The target is a HicB family toxin-antitoxin system antitoxin from Lachnospiraceae.

Target sequence: MLYEANIYQMKVEEHTFWVAESKVLKGCVGQGNSSDEAIKELEENEKEWINTAREFNIPIPPNSVKREKNYSGKITLRMSPYIHKRASEYAETLDISLNQYINDALSEYNEKIYHSFNDSSHNQSLMTSNIIDFNYTKSKPVSIITQFNDVEEK

Starting binder: SDWKEKLLKLVDRYIKGHNSDALYELREVVKKAKSVEDAKKRIREFNRYVFIRYGFFGEDSDRELLITIPFYVKLLLKELDKQ

Co-folded model of the target and the binder:
Amino acid sequence: MLYEANIYQMKVEEHTFWVAESKVLKGCVGQGNSSDEAIKELEENEKEWINTAREFNIPIPPNSVKREKNYSGKITLRMSPYIHKRASEYAETLDISLNQYINDALSEYNEKIYHSFNDSSHNQSLMTSNIIDFNYTKSKPVSIITQFNDVEEK
Amino acid sequence: SDWKEKLLKLVDRYIKGHNSDALYELREVVKKAKSVEDAKKRIREFNRYVFIRYGFFGEDSDRELLITIPFYVKLLLKELDKQ
């Protein structure tokens, strides 16, 4: 990834999916049935965004993600047999691999931790902070309102 | 055509749930399609149109379209794959 991103789940009616949204590239997003899939699509769409910017002679923002601290994405994980069993059972119920289940769980927990730091809520500024209670039952906005962090609790 | 009626029915359902100009534009894209393969091509190209029109050159209020429209496009493509 060339730029920082928010990674979260979104629900539209009865469908839940993962979203990776660029913090820097306006309109650059990825989505998928897993957090990793959303991240991969975002990486592809970053390239498309840059190509389109060149076509329209629009300045490309400085890259905010530094390469010298590259993480391989490969680790050895040890867990209690009980946690291993429950994770394996849930992965099977969701029809995904255990590896994918763990990646999705960490992505969700990372966002939970991020929001806990922002929950102190000092931002009044001129920015709209309306909690968009999509409710996901009523439909009606001309545009779809699906702000992940606006509908989450803690 | 049977496949087109199915797709238009799905898009009309999406419009009722998330009324937006982009969904009406998608509806017109489906109407103009001449075959299942032509529909797939047009619907994939619609994602790029949405990105350019509503993302790259869009307003902040168009942000959610850049997430929900590609999701609906994936659902339409899955339906077309059944043909």

All structures and binding outcomes here are computed predictions, and none comes from an assay.

Problem 1. The first design makes E59S, E64H, L66E and F71W. In the starting binder, Glu59 and Glu64 only graze the target, Leu66 rests on target Gly27, and Phe71 meets target His15, Phe17 and Gln31. With these swapped in, is the binder predicted to hold on any differently?

Solution. Yes, its modelled hold weakens, so the starting binder remains the incumbent, the best so far. His64 finds target Phe134, but Trp71 slides from target His15 toward Gly32, and Glu66 sits near target Glu21. Repulsion between the glutamates and the larger ring may both contribute.

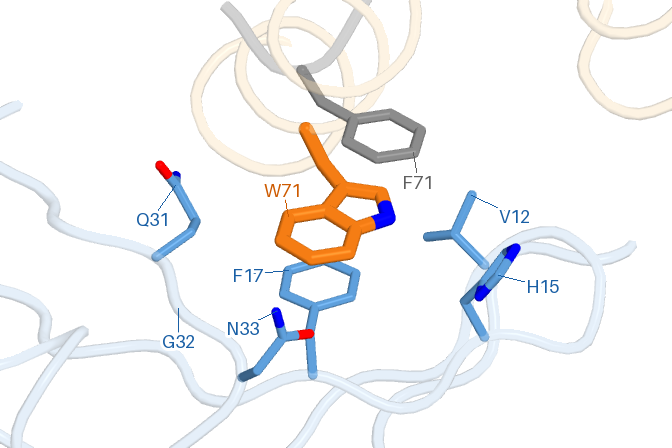
F71W beside target His15, Phe17 and Gln31, with the old side chain gray, the new one orange and target residues blue. Only one of the repeated predictions is pictured each time, with dashes for its possible hydrogen bonds; the description keeps to bonds found in a majority of the models.

Problem 2. Consider S61P and P70Y. Binder Ser61, in a loop, has no steady contact, and Pro70, in the fourth helix, just brushes target Gln31. In the computational model, do they tighten or loosen the complex?

Solution. They tighten the modelled complex, and this design becomes the incumbent. Pro61 packs against target Lys26, while Tyr70 lies on target Val29 and Gln31 and hydrogen-bonds to Glu41 and Asn45. Proline probably suits the loop better than the helix, and tyrosine adds reach, though neither mutation is tested alone.

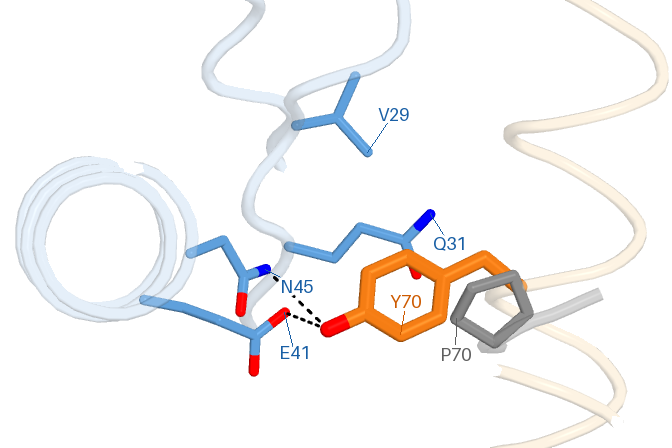
P70Y with target Val29, Gln31, Glu41 and Asn45.

Problem 3. Y14Q replaces a first-helix tyrosine that skims target Glu13, and K41R a lysine with no lasting contact. Is complex formation predicted to be favoured or disfavoured?

Solution. Strongly disfavoured in the model. Gln14 hydrogen-bonds to target Glu13, but the binder shifts and loses its contacts with target Lys26 and Phe56. Arg41 stays clear of the target. Perhaps Tyr14 supports the binder's own fold, since the local contacts do not explain the loss.

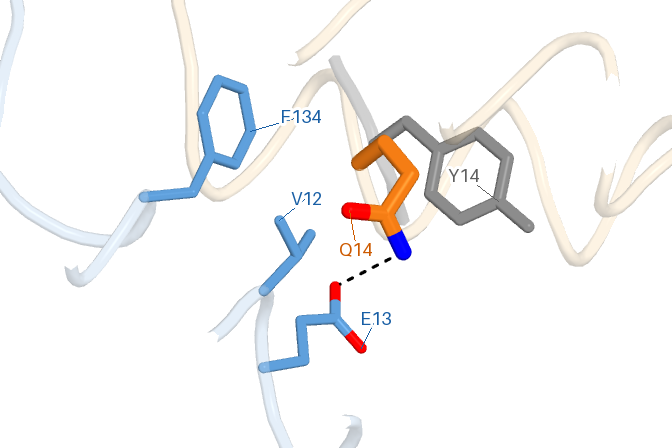
Y14Q near target Val12, Glu13 and Phe134.

Problem 4. Take F56T, E64V, I67L and F71I. Binder Phe56 covers target Trp49, Thr52, Ala53 and Ile58. Across the target's strands, binder Glu64 touches Met10, Ile67 packs on Met10, Phe17, Val19 and Val29, and Phe71 on Val12, His15 and Phe17. Is this variant a weaker or stronger predicted partner?

Solution. Much weaker, it appears. Of the target residues, Thr56 keeps only Ile58, Leu67 loses Phe17, Val19 and a backbone hydrogen bond to Gln31, and Ile71 loses His15. Smaller or reshaped side chains probably fit both hydrophobic patches less well.

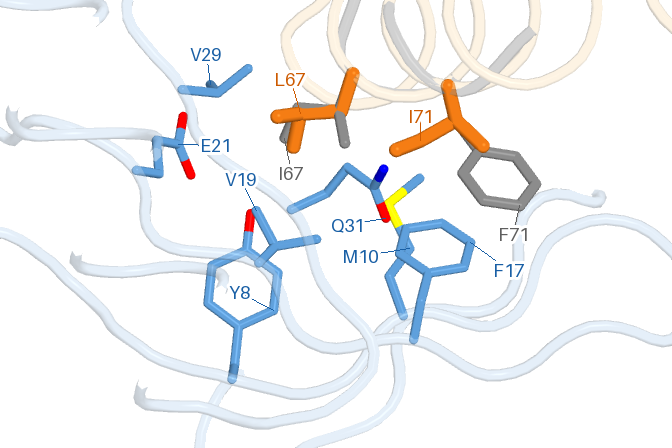
I67L and F71I among target Met10, Phe17, Val19, Val29 and Gln31.

Problem 5. N19D alters a binder loop residue with no steady contact, and T68I a threonine resting on target Val12. Does the swap change the predicted hold?

Solution. Not really; the prediction is about as before, and the incumbent stays. Ile68 adds packing on target Met10, while hydrogen bonds to target Asn45 and Glu13 disappear elsewhere. Gains and losses may cancel.

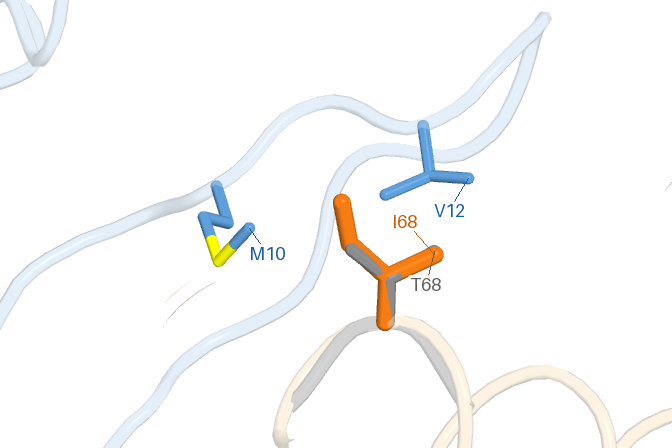
T68I with target Met10 and Val12.

Problem 6. This design combines Y14Q, F56M, L66A and Y72L. Binder Tyr14 grazes target Glu13, Phe56 covers the patch around target Trp49, Leu66 currently lacks a steady contact, and Tyr72 packs on target Val12 and hydrogen-bonds to Glu13. Does the modelled complex tighten or loosen?

Solution. It loosens greatly in the model. Leu72 loses both contacts, and binder Ile67 slips off target Met10 and Phe17. Met56 keeps most of its patch, so the removal of the two tyrosines seems the likelier cause.

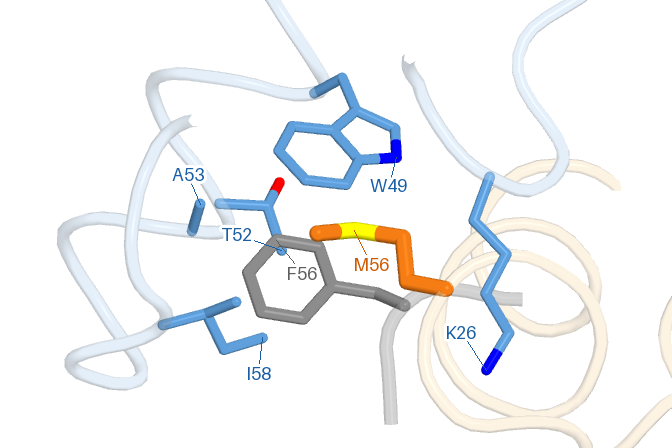
F56M beside target Trp49, Thr52, Ala53 and Ile58.

Problem 7. G55E puts a charged side chain where binder Gly55 skims target Lys26 and Gly27, and T68F puts a ring where Thr68 meets target Val12. Do the calculations favour or disfavour complex formation?

Solution. They disfavour it heavily and yield no reliable docking arrangement, so new contacts cannot be read. Both mutations add bulk close to the target, and crowding is a plausible cause.

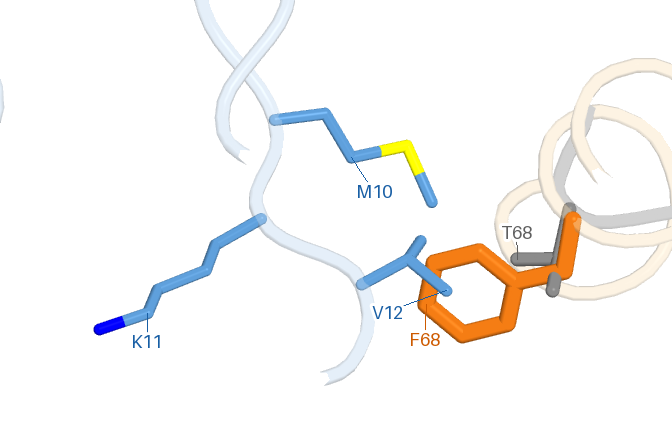
T68F overlaid near target Met10, Lys11 and Val12.

Problem 8. K41R and E45A alter two third-helix residues, neither in steady contact with the target. Is the variant expected to be a weaker or stronger partner?

Solution. Apparently neither, and the incumbent stays. Ala45 picks up target Phe148, to no evident benefit. Arg41 seems tolerated, which points to Y14Q as the trouble in the third design.

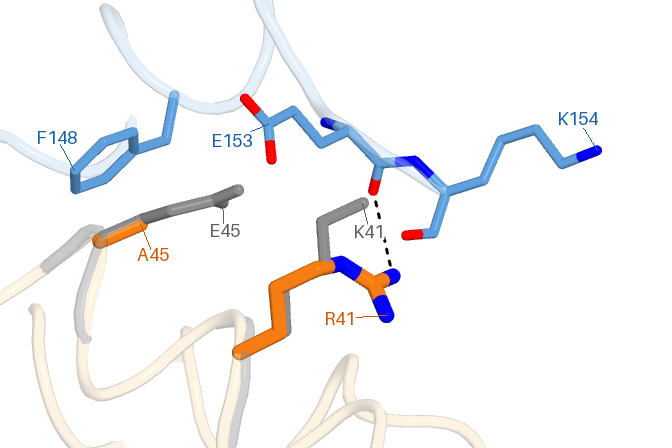
E45A and K41R with target Phe148, Glu153 and Lys154.

Problem 9. Consider G55N, F56Y, R63H and F71M. Binder Gly55 borders target Lys26, Phe56 covers the target's Trp49 patch, Arg63 hydrogen-bonds to target Tyr8 and forms a salt bridge with Glu21, and Phe71 packs on target Val12, His15 and Phe17. Does the binder hold on differently in the prediction?

Solution. Yes, it is predicted to lose much of its hold. Asn55 hydrogen-bonds to the backbone of target Lys26, while binder Gly58 loses its own bond there. His63 gives up the salt bridge, Tyr56 leaves target Thr52 and Ala53, and Met71 leaves target His15. Any of these could matter.

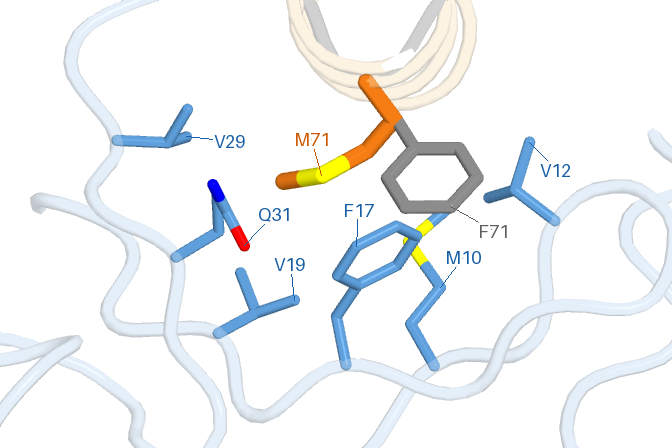
F71M among target Val12, Phe17, Val19 and Gln31.

Problem 10. This design carries K41R, R53K, F56M and E64R. Binder Lys41 and Arg53 make no steady contact, Phe56 sits on target Trp49, Thr52, Ala53 and Ile58, and Glu64 on target Met10. Is the computed complex tighter or looser?

Solution. Tighter in the model, and the new incumbent keeps all four mutations. Met56 retains that patch apart from target Ile58, and Arg64 still packs on target Met10. Flexible methionine may fit the hydrophobic surface well, and arginine may suit a neighbourhood containing target Glu21, although it makes no salt bridge. The contacts do not single out a cause.

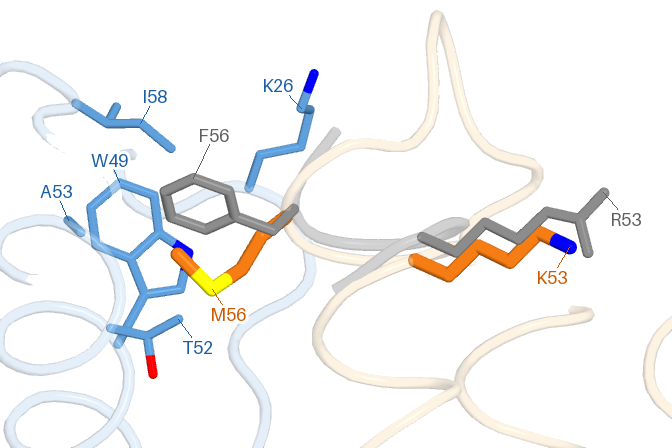
F56M and R53K with target Lys26, Trp49, Thr52 and Ala53.

Problem 11. D21E and E45A change two acidic binder residues that lack steady target contacts. Is complex formation favoured or disfavoured in the model?

Solution. Neither; predicted formation is essentially unaffected, and the incumbent stands. Glu21 of the binder remains uninvolved and Ala45 only grazes target Phe148. Both probably lie too far out to matter.

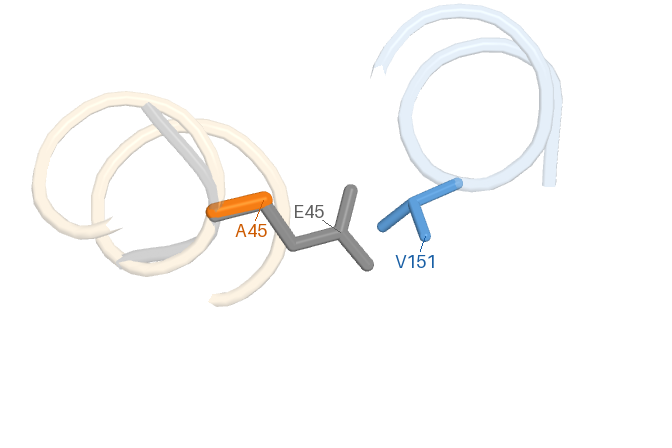
E45A near target Val151.

Problem 12. Take F51V, G55T, M56D and L75G. Binder Phe51 packs on target Cys28, Glu48 and Trp49, Gly55 skims target Lys26 and Gly27, Met56 covers target Trp49, Thr52 and Ala53, and Leu75 touches target His15. Is this a weaker or stronger predicted partner?

Solution. Far weaker, it appears, with no trustworthy placement on the target. The design shrinks two hydrophobic side chains, puts a charge against a largely nonpolar patch and again enlarges Gly55, any of which could be damaging.

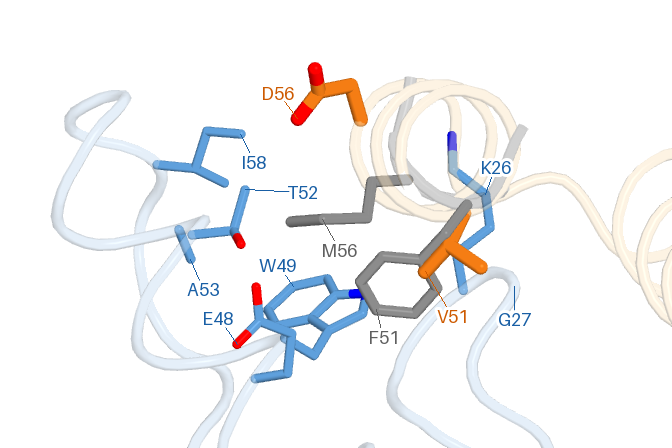
F51V and M56D overlaid near target Glu48, Trp49, Thr52 and Ala53.

Problem 13. L10I changes a first-helix leucine with no steady contact, and T68I again replaces the threonine on target Val12. With this pair, does the modelled hold change?

Solution. Yes, the predicted hold slackens. Ile68 trades target Val12 for Met10 and Phe134, and binder Leu75 leaves target His15. Since T68I appeared harmless in the fifth design, L10I may disturb the binder's internal packing, or Ile68 may suit this incumbent less.

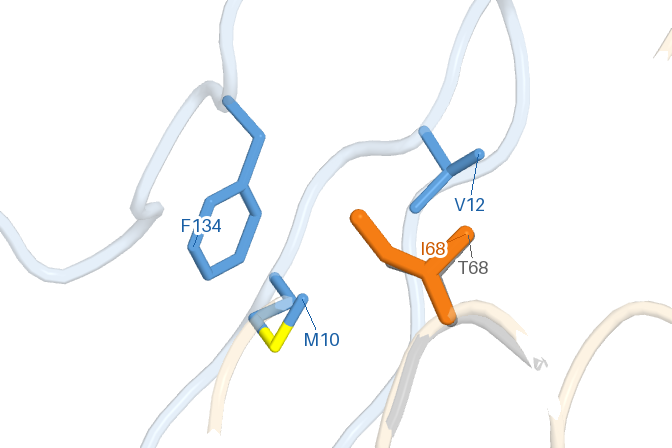
T68I with target Met10, Val12 and Phe134.

Problem 14. Y14Q replaces the tyrosine grazing target Glu13, and F51Q the ring on target Cys28, Glu48 and Trp49. In the model, do they tighten or loosen the complex?

Solution. They loosen the modelled complex sharply. Gln14 hydrogen-bonds to target Glu13, but Gln51 has no steady contact. A polar side chain probably cannot replace the ring against tryptophan, though Y14Q has accompanied large losses before and may share the blame.

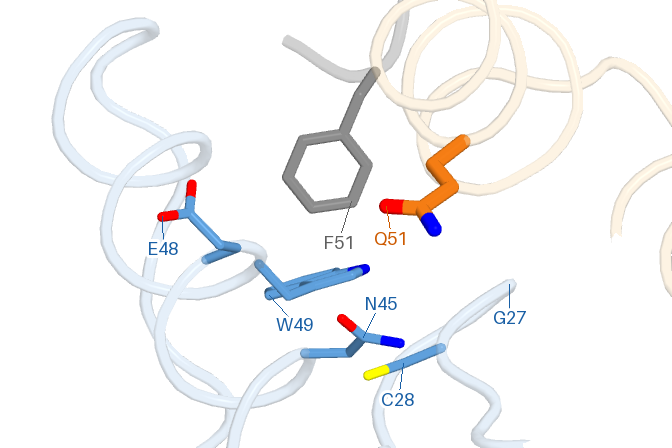
F51Q beside target Cys28, Glu48 and Trp49.

Problem 15. L66F and F71W enlarge two fourth-helix residues. Binder Leu66 rests on target Gly27, and Phe71 on target Val12, His15 and Phe17. Is complex formation expected to be favoured or disfavoured?

Solution. Disfavoured, by the prediction. Phe66 adds target Val29, but Trp71 leaves target Val12 and His15 for Gln31 and Gly32. A similar move in the first design suggests that tryptophan is too large for the phenylalanine's seat.

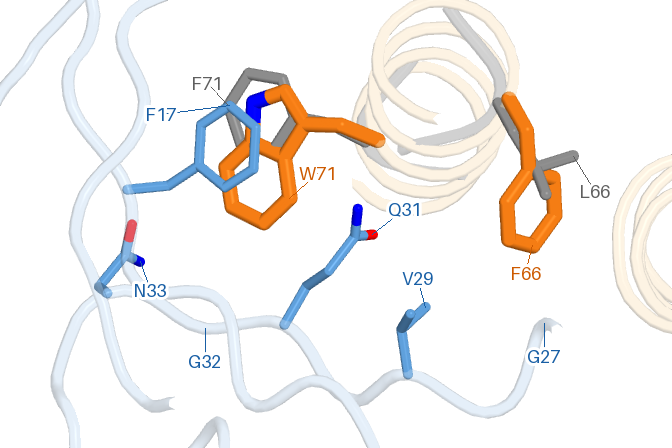
F71W and L66F with target Phe17, Gly27, Val29, Gln31 and Gly32.

Problem 16. Consider Y14F, L66M, L75N and K78Q. Binder Tyr14 brushes target Glu13, Leu66 touches target Gly27, Leu75 packs on target His15, and Lys78 has no steady partner. Does the model make this variant a weaker or stronger partner?

Solution. Weaker, it appears. Phe14 still just brushes target Glu13, Met66 moves to target Val29, and Asn75 loses target His15. The missing hydrophobic cover on that histidine is one plausible cost.

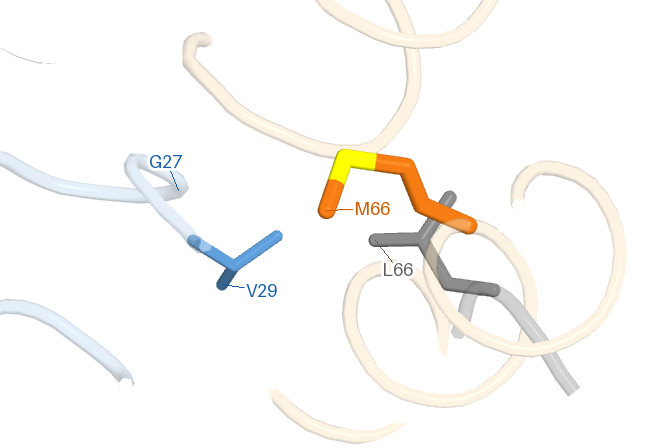
L66M with target Gly27 and Val29.

Problem 17. This design makes I52P, I67M, F71H and K78L. Binder Ile52 packs on target Thr52, Ile67 and Phe71 cover the target's strands around Phe17, and Lys78 makes no lasting contact. Is the hold predicted to differ?

Solution. Yes, the predicted hold falls steeply, and no dependable bound arrangement emerges. Proline may break the third helix, while flexible methionine and polar histidine may fit the hydrophobic strands poorly.

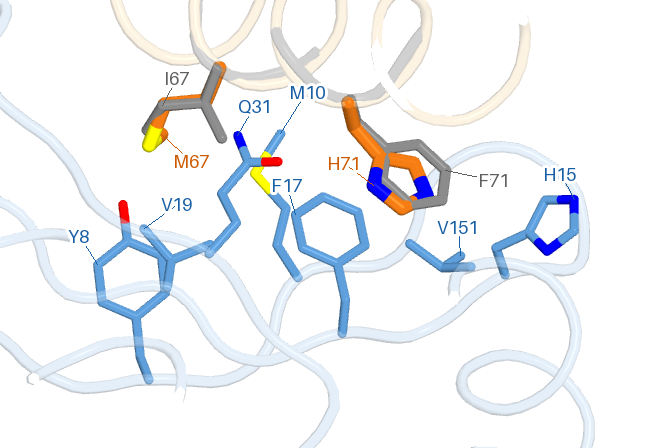
I67M and F71H overlaid near target Met10, His15, Phe17 and Val19.

Problem 18. E45A and Q83E alter a third-helix glutamate and the binder's terminal glutamine, neither steadily touching the target. Does the computed complex tighten or loosen?

Solution. Neither; the modelled complex is about as tight as before, and the incumbent stays. Neither new residue makes a steady contact, which probably explains the indifference.

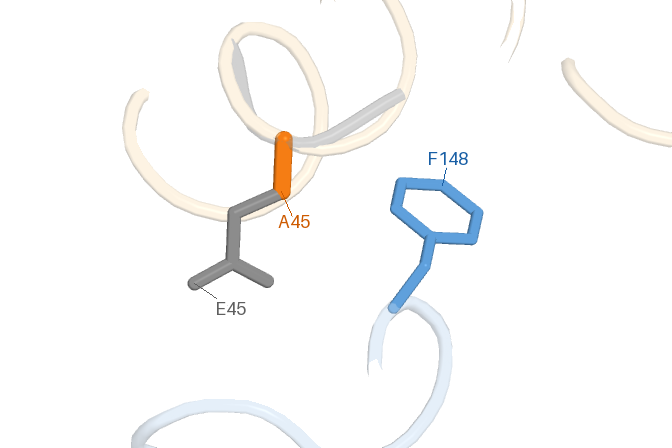
E45A near target Phe148.

The best design overall is the tenth, carrying K41R, R53K, F56M, S61P, E64R and P70Y. It is predicted to bind far better than the start, with a confidently modelled interface.

Final binder: SDWKEKLLKLVDRYIKGHNSDALYELREVVKKAKSVEDAKRRIREFNRYVFIKYGMFGEDPDRRLLITIYFYVKLLLKELDKQ

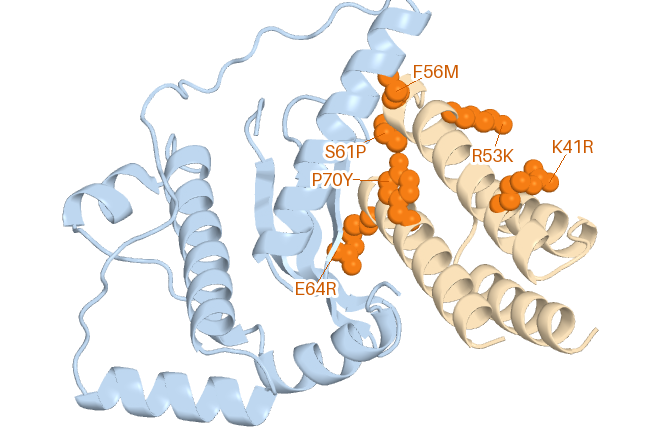
The whole final complex, with the target pale blue, the binder pale orange and side chains that differ from the start as orange spheres.

The predictions favour a binder that covers two hydrophobic patches. On the target's strands, from Met10 to Val29, they favour Ile67 and Phe71, with Leu75 against target His15. On the target helix around Trp49, they favour the ring of Phe51 and a sizeable nonpolar residue at binder position 56, methionine or phenylalanine. Binder Phe57 extends this cover to target Phe56 and Ile58.

At the edges, binder Arg13, Arg48, Arg63 and Lys74 pair with target Glu13, Glu48, Glu21 and Glu41, respectively. Binder Gly58 and Pro61 hold target Lys26, while Tyr70 packs on target Val29 and, in the final model, hydrogen-bonds to the backbone of target Gly27.

Because mutations come in groups, the cautions are inferences. The predictions favour keeping binder Gly55 small and Tyr14 in place, and avoiding tryptophan at 71, an acid at 66, polar replacements on either patch and proline within the contacting helices. Changes at outlying binder positions such as 21, 45 and 83 appear to offer little.